# Nanobody substitutions against 7-cyano-7-deazaguanine synthase

The target was 7-cyano-7-deazaguanine synthase from Flavobacteriales, possibly a single domain of it.

Target sequence: MKDYVLILASGGIDSTACIQFYKNLDFNIETLFIDYGQVSKYQELKAVKLITDFYNIKLRVIKINITKKEIGEITGRNAFFIFTALMSFYNDRGLIALGIHYGTSYYDCSTDFVNNVQKIIDKYSGETIKISAPFIKFNKKEIYEYCSLEKVPIHLCYSCELGKKQPCGQCLTCKDLELIYASTNK

Starting nanobody, numbered sequentially along the chain: QVQLQESGGGLVQAGGSLRLSCAASGTSSRIKSMGWYRQAPGKQREWVAGINSEGSTMYADFVKGRFTISRDNAKNTVFLQMNSLKPEDTAVYYCNRFPPSGYGIEIPWGKGTQVTVSS

The two are predicted to dock like this:
């Protein structure tokens, strides 16, 4: 029986790299997209559907109504994602995976955060459900290098935080990609 | 459980060559993409090169053109041919999966193999 992973998929490069990573490990993969009212939700969901079709893996969608729109850093977002995945985790054991990486200052992208949340999950699950973050020690350039090596379908991904059909050039994600392209073109 | 053993390091003069080997034991089904890494004293471990299961390769900017990663899938072995060595290449070299570790899914590092390049 294959090991199981539920991957928090946003339609972005980081979460798609995670899909490829667990595919390479021959995991039984399911993806979870959370619509929490983010401005980019329509473009993200479109991307995640194309990506999961490409990989031939199951996609679940959970919608949670939030009364105001948020752009950029949202307090508690990765904790919210992980516990939403836990509440919808139907297997008795396995991984909850996310594409967090080194190079942001956000607490919820740190190993300290993951250690703390894992302790809570262990009390609920009896230590059978583990958080996994294969790229947590990678910067954005290193994730892009992984994607290039493994032929990850980056062209299917959506990265703009403002929900534009074309990259806005203004959000943190668009700016990070511009820096990566500038460094790799030299 | 996967175990990694590096070999082939040594002392070499600048401009010289070394060939490193990495033997993996345990389950071969979990070693699709492999990488070489290095760590100089007082520095963080850094990625040097990667190779996927089909033989496609990628290199860090600082070693491109001087090093060649290759693999023998039948023997679960990965190699790093290092040419035109420089004193700044002095480090302990390690192999691991690419990515090597993250939270919750790790392969233990081997002891590494020392490469020392004298001027």
């Amino acid at each position: 029986m294959k090991d199981y992973v539920l991957i928090l998929a946003s339609g972005g490069i980081d979460s798609t790299a995670c899909i490829q990573f667990y595919k390479n490990l021959d995991f039984n993969i399911e993806t979870l997209f959370i619509d929490y009212g983010q401005v980019s939700k329509y473009q993200e969901l479109k991307a995640v559907k194309l990506i999961t079709d490409f990989y031939n893996i199951k996609l679940r969608v959970i919608k949670i109504n939030i009364t105001k729109k948020e752009i950029g850093e949202i307090t508690g977002r990765n904790a919210f994602f992980i516990f939403t995945a836990l509440m919808s985790f139907y297997n008795d054991r396995g991984l909850i995976a996310l594409g967090i990486h080194y190079g942001t200052s956000y607490y919820d992208c740190s190993t300290d955060f993951v250690n703390n949340v894992q302790k809570i999950i262990d009390k609920y699950s009896g230590e059978t459900i583990k958080i996994s973050a294969p790229f947590i020690k990678f910067n954005k350039k290193e994730i892009y290098e992984y994607c290039s090596l493994e032929k990850v379908p980056i062209h299917l991904c959506y990265s703009c935080e403002l929900g534009k059909k074309q990259p806005c050039g203004q959000c943190l994600t668009c700016k990070d990609l511009e820096l990566i392209y500038a460094s790799t073109n030299k | 459980q996967v175990q990694l053993q590096e070999s082939g390091g040594g002392l070499v003069q600048a401009g010289g060559s070394l060939r490193l080997s990495c033997a993996a034991s345990g389950t071969s089904s979990r070693i699709k993409s492999m990488g070489w890494y290095r760590q100089a004293p007082g520095k963080q471990r850094e990625w040097v090169a990667g190779i996927n299961s089909e033989g496609s390769t990628m290199y860090a900017d600082f070693v491109k053109g001087r090093f060649t990663i290759s693999r023998d899938n039948a023997k679960n072995t990965v190699f790093l041919q290092m040419n035109s060595l420089k004193p700044e290449d002095t480090a302990v070299y390690y192999c691991n999966r690419f990515p090597p570790s993250g939270y919750g899914i790790e392969i233990p590092w081997g002891k590494g193999t020392q490469v020392t390049v004298s001027s």

All structures, and all verdicts on whether binding rose, fell or held, came from computation rather than measurement.

## 1. Positions 30, 97, 98 and 101

The first mutant combined R to F at position 30, R to K at 97, F to W at 98 and S to P at 101. Computed binding went down sharply, and no reliable complex emerged. In the starting nanobody, R30 in CDR1 had formed a salt bridge with target D3, which phenylalanine cannot do. In CDR3, R97 had rested on target F21, and F98 on target F138, Y146 and L149, where tryptophan may have been too bulky.

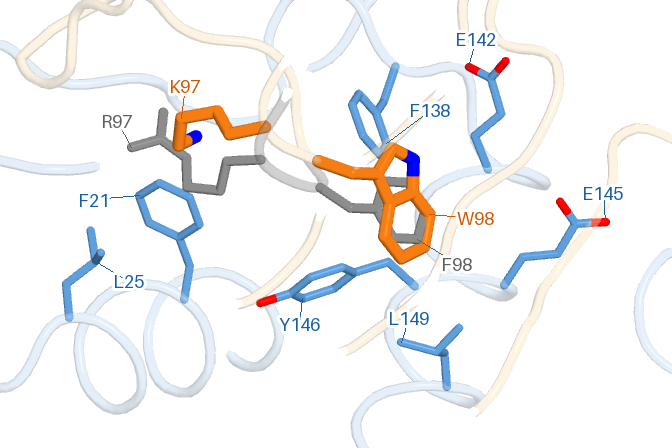
F to W at 98 and R to K at 97 near target F21, F138, Y146 and L149, with old side chains gray, new ones orange and target residues blue. The close-ups each come from a single predicted structure, whose polar contacts are dashed; the text follows the consensus of the predictions, so the two can differ.

## 2. Position 58

M to I at position 58, in CDR2, gave a better predicted binder, which became the template. Isoleucine kept methionine's contacts with the helical target residues E145 and L149 but not with S148. Binder W47 gained packing against target E145 and binder P99 against target P134, while binder I105 left target L25 and F27. A stiffer, branched side chain may have seated the helix better, although binder D61 now lay near the like-charged target E145.

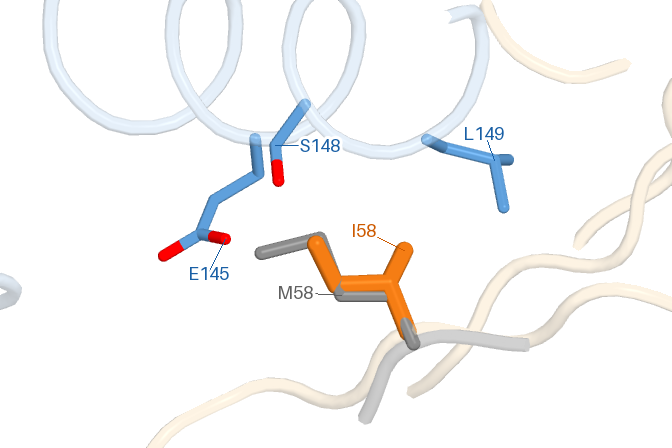
M to I at 58 with target E145, S148 and L149.

## 3. Positions 98, 102, 103 and 105

Four CDR3 substitutions followed: F to M at position 98, G to D at 102, Y to T at 103 and I to V at 105. Computed binding went up, and this mutant became the template.

Binder M98 held target F138 and Y146 but not L149, and binder D102 had no stable partner. T103 gave up tyrosine's contacts with target V114 and N115, kept the backbone hydrogen bond to target S132 and lay against target K130. V105 retained target F21 and exchanged Y22 for L25 and F27. Smaller side chains may have fitted this surface better, though none was isolated. The salt bridge from binder R30 disappeared.

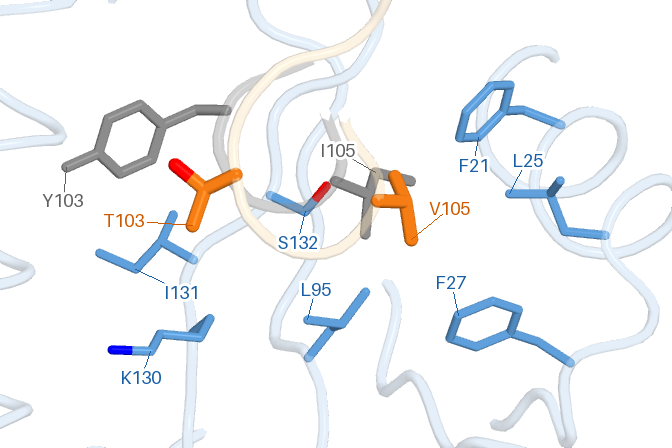
Y to T at 103 and I to V at 105 with target F21, L25, F27, K130 and S132.

## 4. Positions 33, 56, 100 and 103

S to E at positions 33 and 56, P to V at 100 and T to L at 103 produced a large predicted loss, with no dependable pose. Binder S33 had hydrogen-bonded to target E150, so a glutamate there may have been repelled. The mutant also removed the proline that lay against target F138.

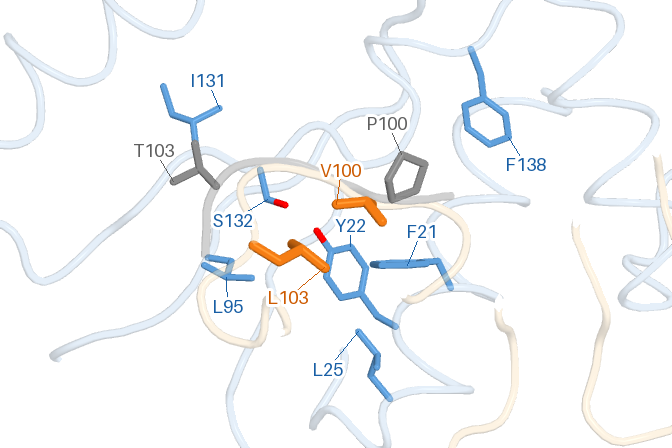
T to L at 103 and P to V at 100 with target L95, I131, S132 and F138.

## 5. Positions 52, 56, 57 and 99

This mutant carried N to G at position 52, S to L at 56, T to I at 57 and P to L at 99. It was predicted to bind far worse and could not be placed with confidence. Binder N52 had packed against target L149 and hydrogen-bonded to its backbone, while binder P99 had nestled among target F21, P134, F135, F138 and Y146. Losing either could have undermined the interface.

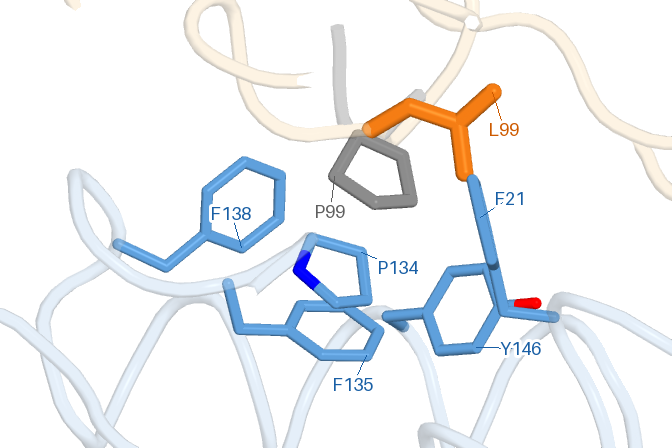
P to L at 99 with target F21, P134, F135, F138 and Y146.

## 6. Positions 51, 58, 99 and 103

With I to F at position 51, I to V at 58, P to M at 99 and T to R at 103, computed binding fell steeply. The binding mode was left uncertain. Flexible methionine may have been a poor stand-in for proline's compact ring in the target's aromatic cluster, and arginine put a positive charge where threonine had touched target K130.

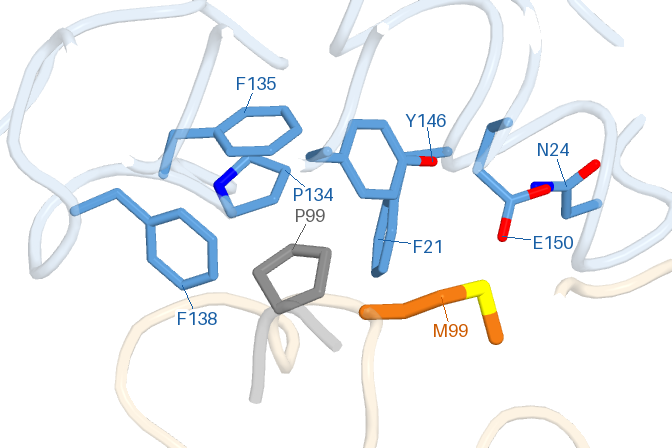
P to M at 99 with target F21, F135, F138 and Y146.

## 7. Positions 29, 98, 103 and 107

S to F at position 29, M to F at 98, T to Y at 103 and I to L at 107 made a poorer predicted binder. Binder F98 regained target L149, but Y103 only grazed target L95 and S132, lacking threonine's backbone hydrogen bond and K130 contact. Binder K32 also left target N24, and positions 29 and 107 stayed unengaged. Restoring the original aromatic residues thus did not restore all their contacts.

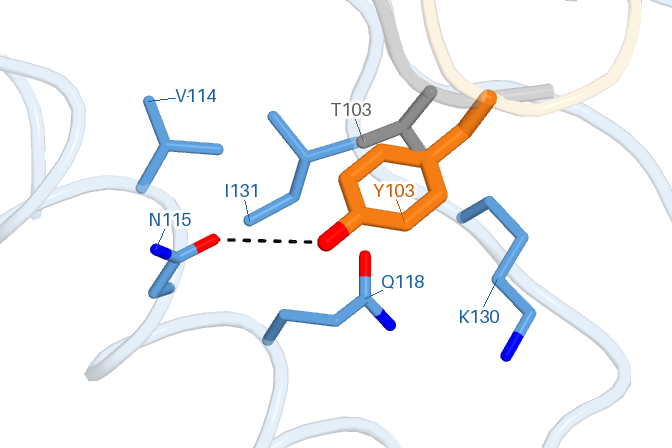
T to Y at 103 with target V114, N115, K130 and I131.

## 8. Position 50

G to P at position 50, in CDR2, caused a large predicted loss. Proline packed against target L149, which glycine had only brushed, while binder S101 lost its contact with target P134. These shifts hardly explained so large a drop. The position may have needed glycine's small size or backbone freedom.

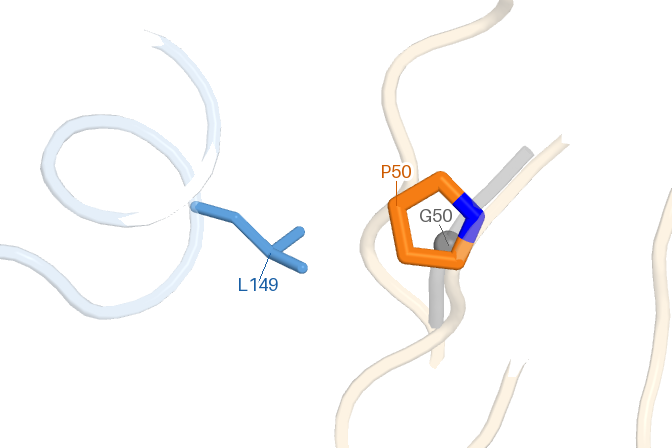
G to P at 50 with target L149.

## 9. Positions 33, 56, 57 and 97

The substitutions were S to G at position 33, S to V at 56, T to V at 57 and R to L at 97. Computed binding dropped far below that of the template. Binder V56 gained packing against target L149, and L97 reached target L25 as well as F21. However, G33 could not hydrogen-bond to target E150, binder M98 left target Y146, and binder V105 left target F21. The new nonpolar contacts apparently did not make up for these losses.

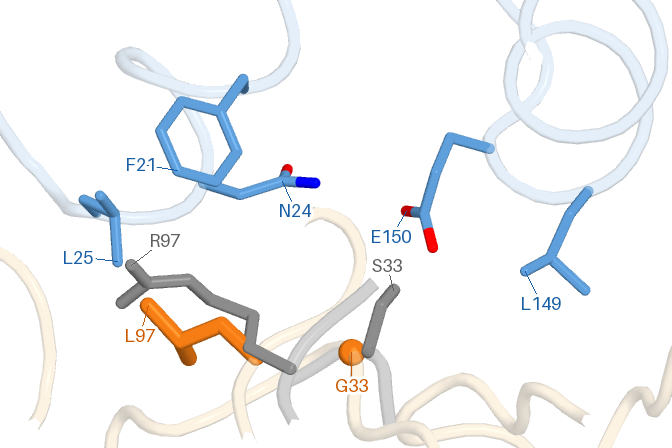
R to L at 97 and S to G at 33 with target F21, L25 and E150.

## 10. Positions 50, 57, 99 and 100

A mutant with G to S at position 50, T to I at 57, P to V at 99 and P to A at 100 was a much poorer predicted binder. No trustworthy pose was found. Both prolines had contacted target F138, and removing them may have loosened CDR3, although the change at 50 could also have been responsible.

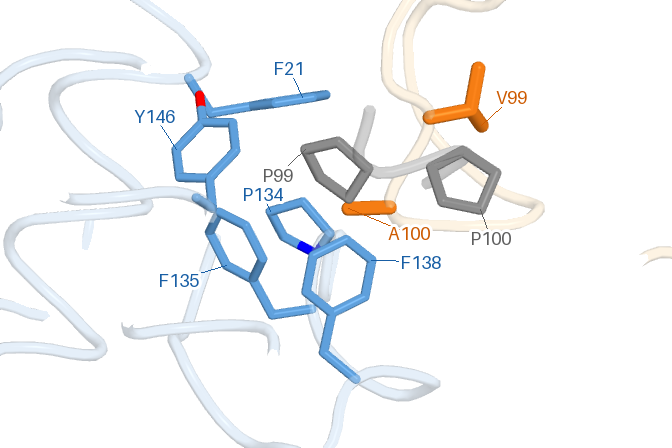
P to V at 99 and P to A at 100 with target F21, F135, F138 and Y146.

## 11. Positions 98, 99, 103 and 105

M to F at position 98, P to I at 99, T to Y at 103 and V to M at 105 sent computed binding far down, leaving the complex unresolved. The changes at 98 and 103 had appeared in mutant 7 with a milder predicted loss. That suggested further harm from replacing binder P99 or lengthening V105, both of which had touched target F21.

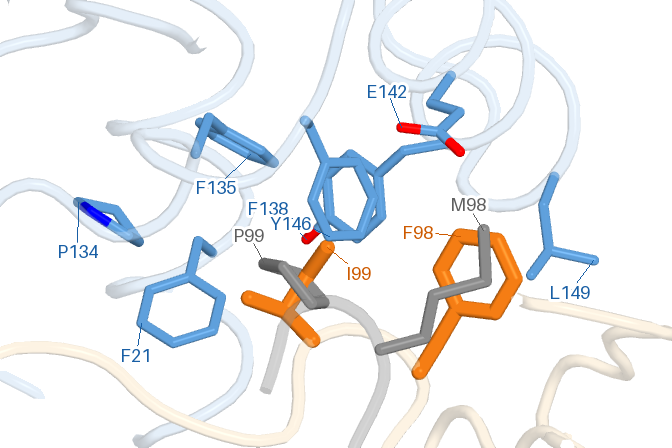
P to I at 99 and M to F at 98 with target F21, F138, Y146 and L149.

## 12. Position 33

S to I at position 33, in CDR1, left computed binding essentially unchanged, and the template was kept. Isoleucine traded the hydrogen bond to target E150 for packing against target Y146 and E150. That glutamate instead formed a salt bridge with binder K32 and a hydrogen bond with binder N52, which may have compensated. Binder T103 gained a hydrogen bond to the backbone of target I131, while binder S101 left target P134.

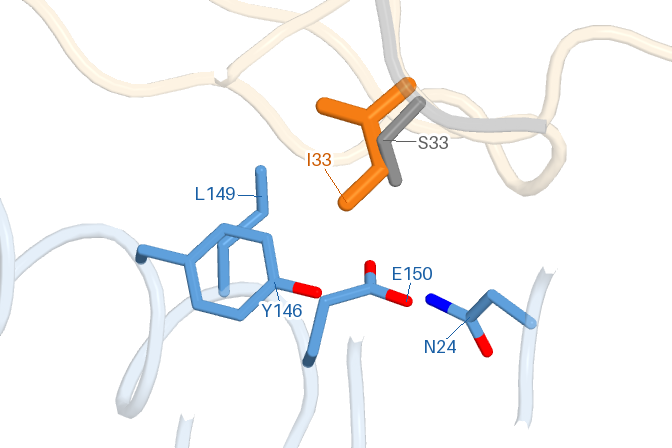
S to I at 33 with target Y146 and E150.

## 13. Positions 102, 103, 104 and 107

D to P at position 102, T to Y at 103, G to P at 104 and I to L at 107 resulted in a heavy predicted loss. The new residues touched the target lightly or not at all. Position 103 lost its backbone hydrogen bond to target S132, and binder V105 came away from target F21 and F27. The added prolines may have forced CDR3 into a less suitable shape.

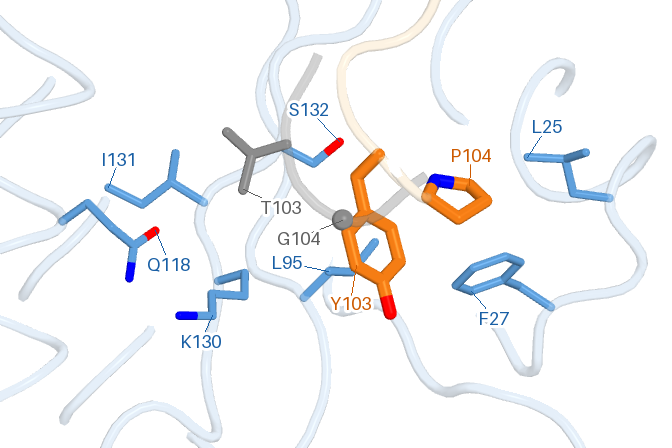
T to Y at 103 and G to P at 104 with target L25, F27, L95 and S132.

## 14. Positions 52, 57, 97 and 103

Combining N to T at position 52, T to N at 57, R to I at 97 and T to E at 103 gave a far poorer predicted binder. Binder T52 still touched target L149 but lacked the hydrogen bond to its backbone. E103 lost the bond to target S132 and formed no salt bridge with nearby target K130. These losses may have outweighed the new contact of I97 with target L25 and the restored bridge between binder R30 and target D3.

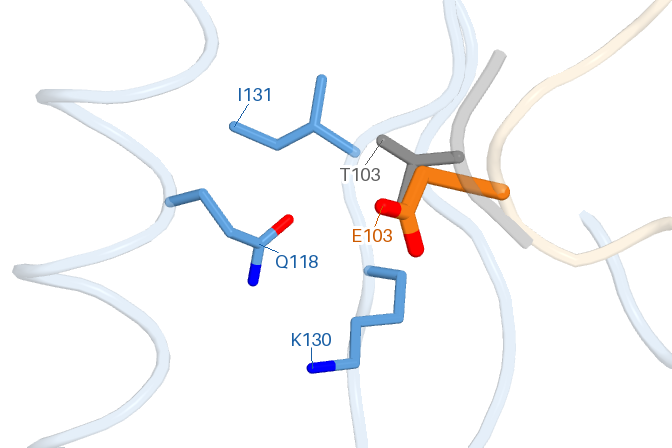
T to E at 103 with target Q118, K130 and I131.

## 15. Positions 50, 56, 101 and 103

G to K at position 50, S to N at 56, S to R at 101 and T to Y at 103 lowered computed binding greatly. No credible arrangement of the chains resulted. Long, charged side chains replaced small binder residues beside target L149 (position 50) and P134 (position 101), and may not have fitted these nonpolar surroundings.

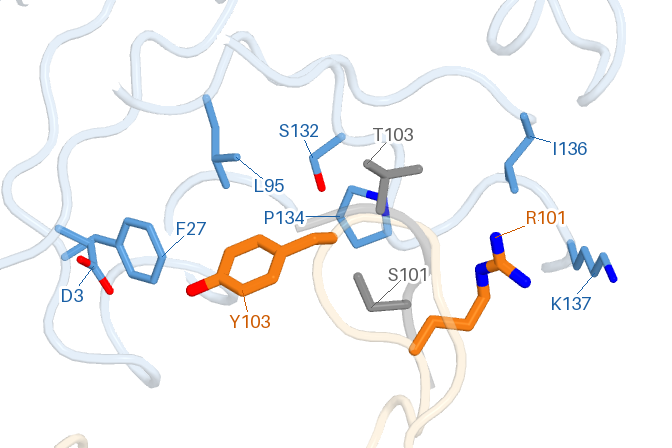
T to Y at 103 and S to R at 101 with target F27, L95, S132 and P134.

## 16. Position 100

The mutant with P to D at position 100 was predicted to bind much worse. Proline had packed against target F138, whereas aspartate only skimmed target F138 and K137. Binder D102 gained packing against target F21 and hydrogen bonds to target Y22 and S132, suggesting that the loop had rearranged. Proline probably supplied both rigidity and a nonpolar face for the aromatic ring.

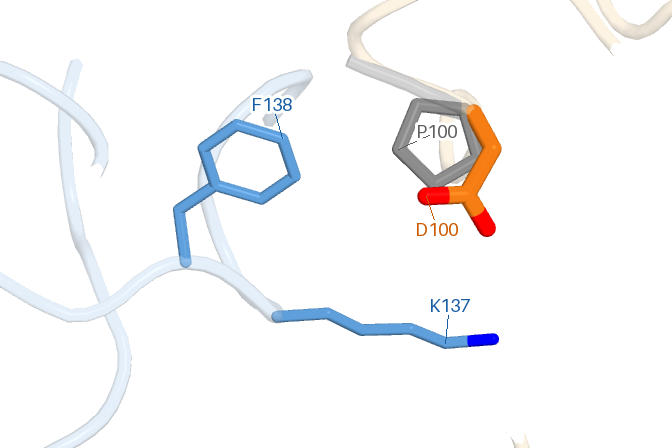
P to D at 100 with target K137 and F138.

## 17. Positions 30, 33, 58 and 106

R to S at position 30, S to I at 33, I to V at 58 and E to P at 106 yielded a predicted gain, and the mutant was adopted. Binder I33 again lay against target Y146 and E150, and V58 preserved the contacts with target E145 and L149. Binder W47 reached target F138, and binder N52 hydrogen-bonded to target E150. Positions 30 and 106 had no lasting contact before or after. Since I33 alone had been neutral, the gain probably involved the other substitutions, perhaps through a stiffer CDR3 or closer framework packing.

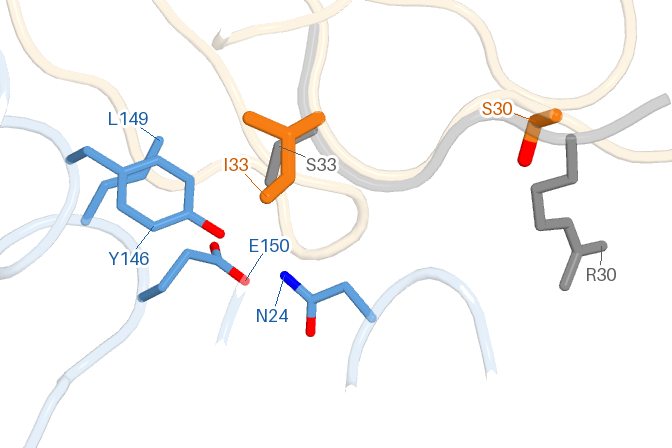
S to I at 33 and R to S at 30 with target N24, Y146, L149 and E150.

## The final design and what the target favored

Mutant 17 was the best overall, with a confidently modelled interface and far better predicted binding than the starting nanobody. It carried S30, I33, V58, M98, D102, T103, V105 and P106.

Final sequence: QVQLQESGGGLVQAGGSLRLSCAASGTSSSIKIMGWYRQAPGKQREWVAGINSEGSTVYADFVKGRFTISRDNAKNTVFLQMNSLKPEDTAVYYCNRMPPSDTGVPIPWGKGTQVTVSS

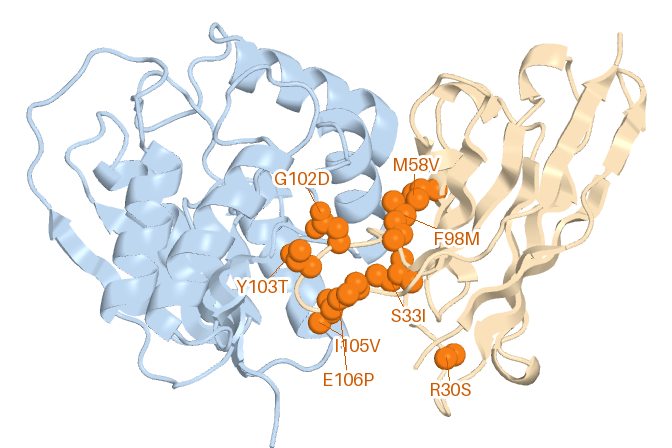
The final complex, with the target pale blue, the binder pale orange and side chains that differ from the start as orange spheres.

The predictions favored compact nonpolar side chains against the target's aromatic surface of F21, F135, F138 and Y146. Binder M98, P99 and P100 covered this patch, with framework Y37 and W47 also meeting target F138. Small residues suited the rest of CDR3: T103 hydrogen-bonded to the target strand at I131, and V105 lay against target F21, L25 and F27.

Along the target helix bearing E145, L149 and E150, the predictions favored a branched aliphatic residue at binder position 58 and accepted serine or isoleucine at 33. Binder K32 and N52 supplied polar partners for target E150, with N52 also bonding to the backbone of L149.

The clearest changes to avoid were proline at binder position 50 and aspartate at 100, each a large predicted loss on its own. Every mutant replacing binder N52, R97, P99 or T103 also fared worse, although always alongside other substitutions. Extra nonpolar contact did not by itself raise computed binding, which appeared to depend more on preserving the shape of CDR3 and the hydrogen bonds involving backbone atoms.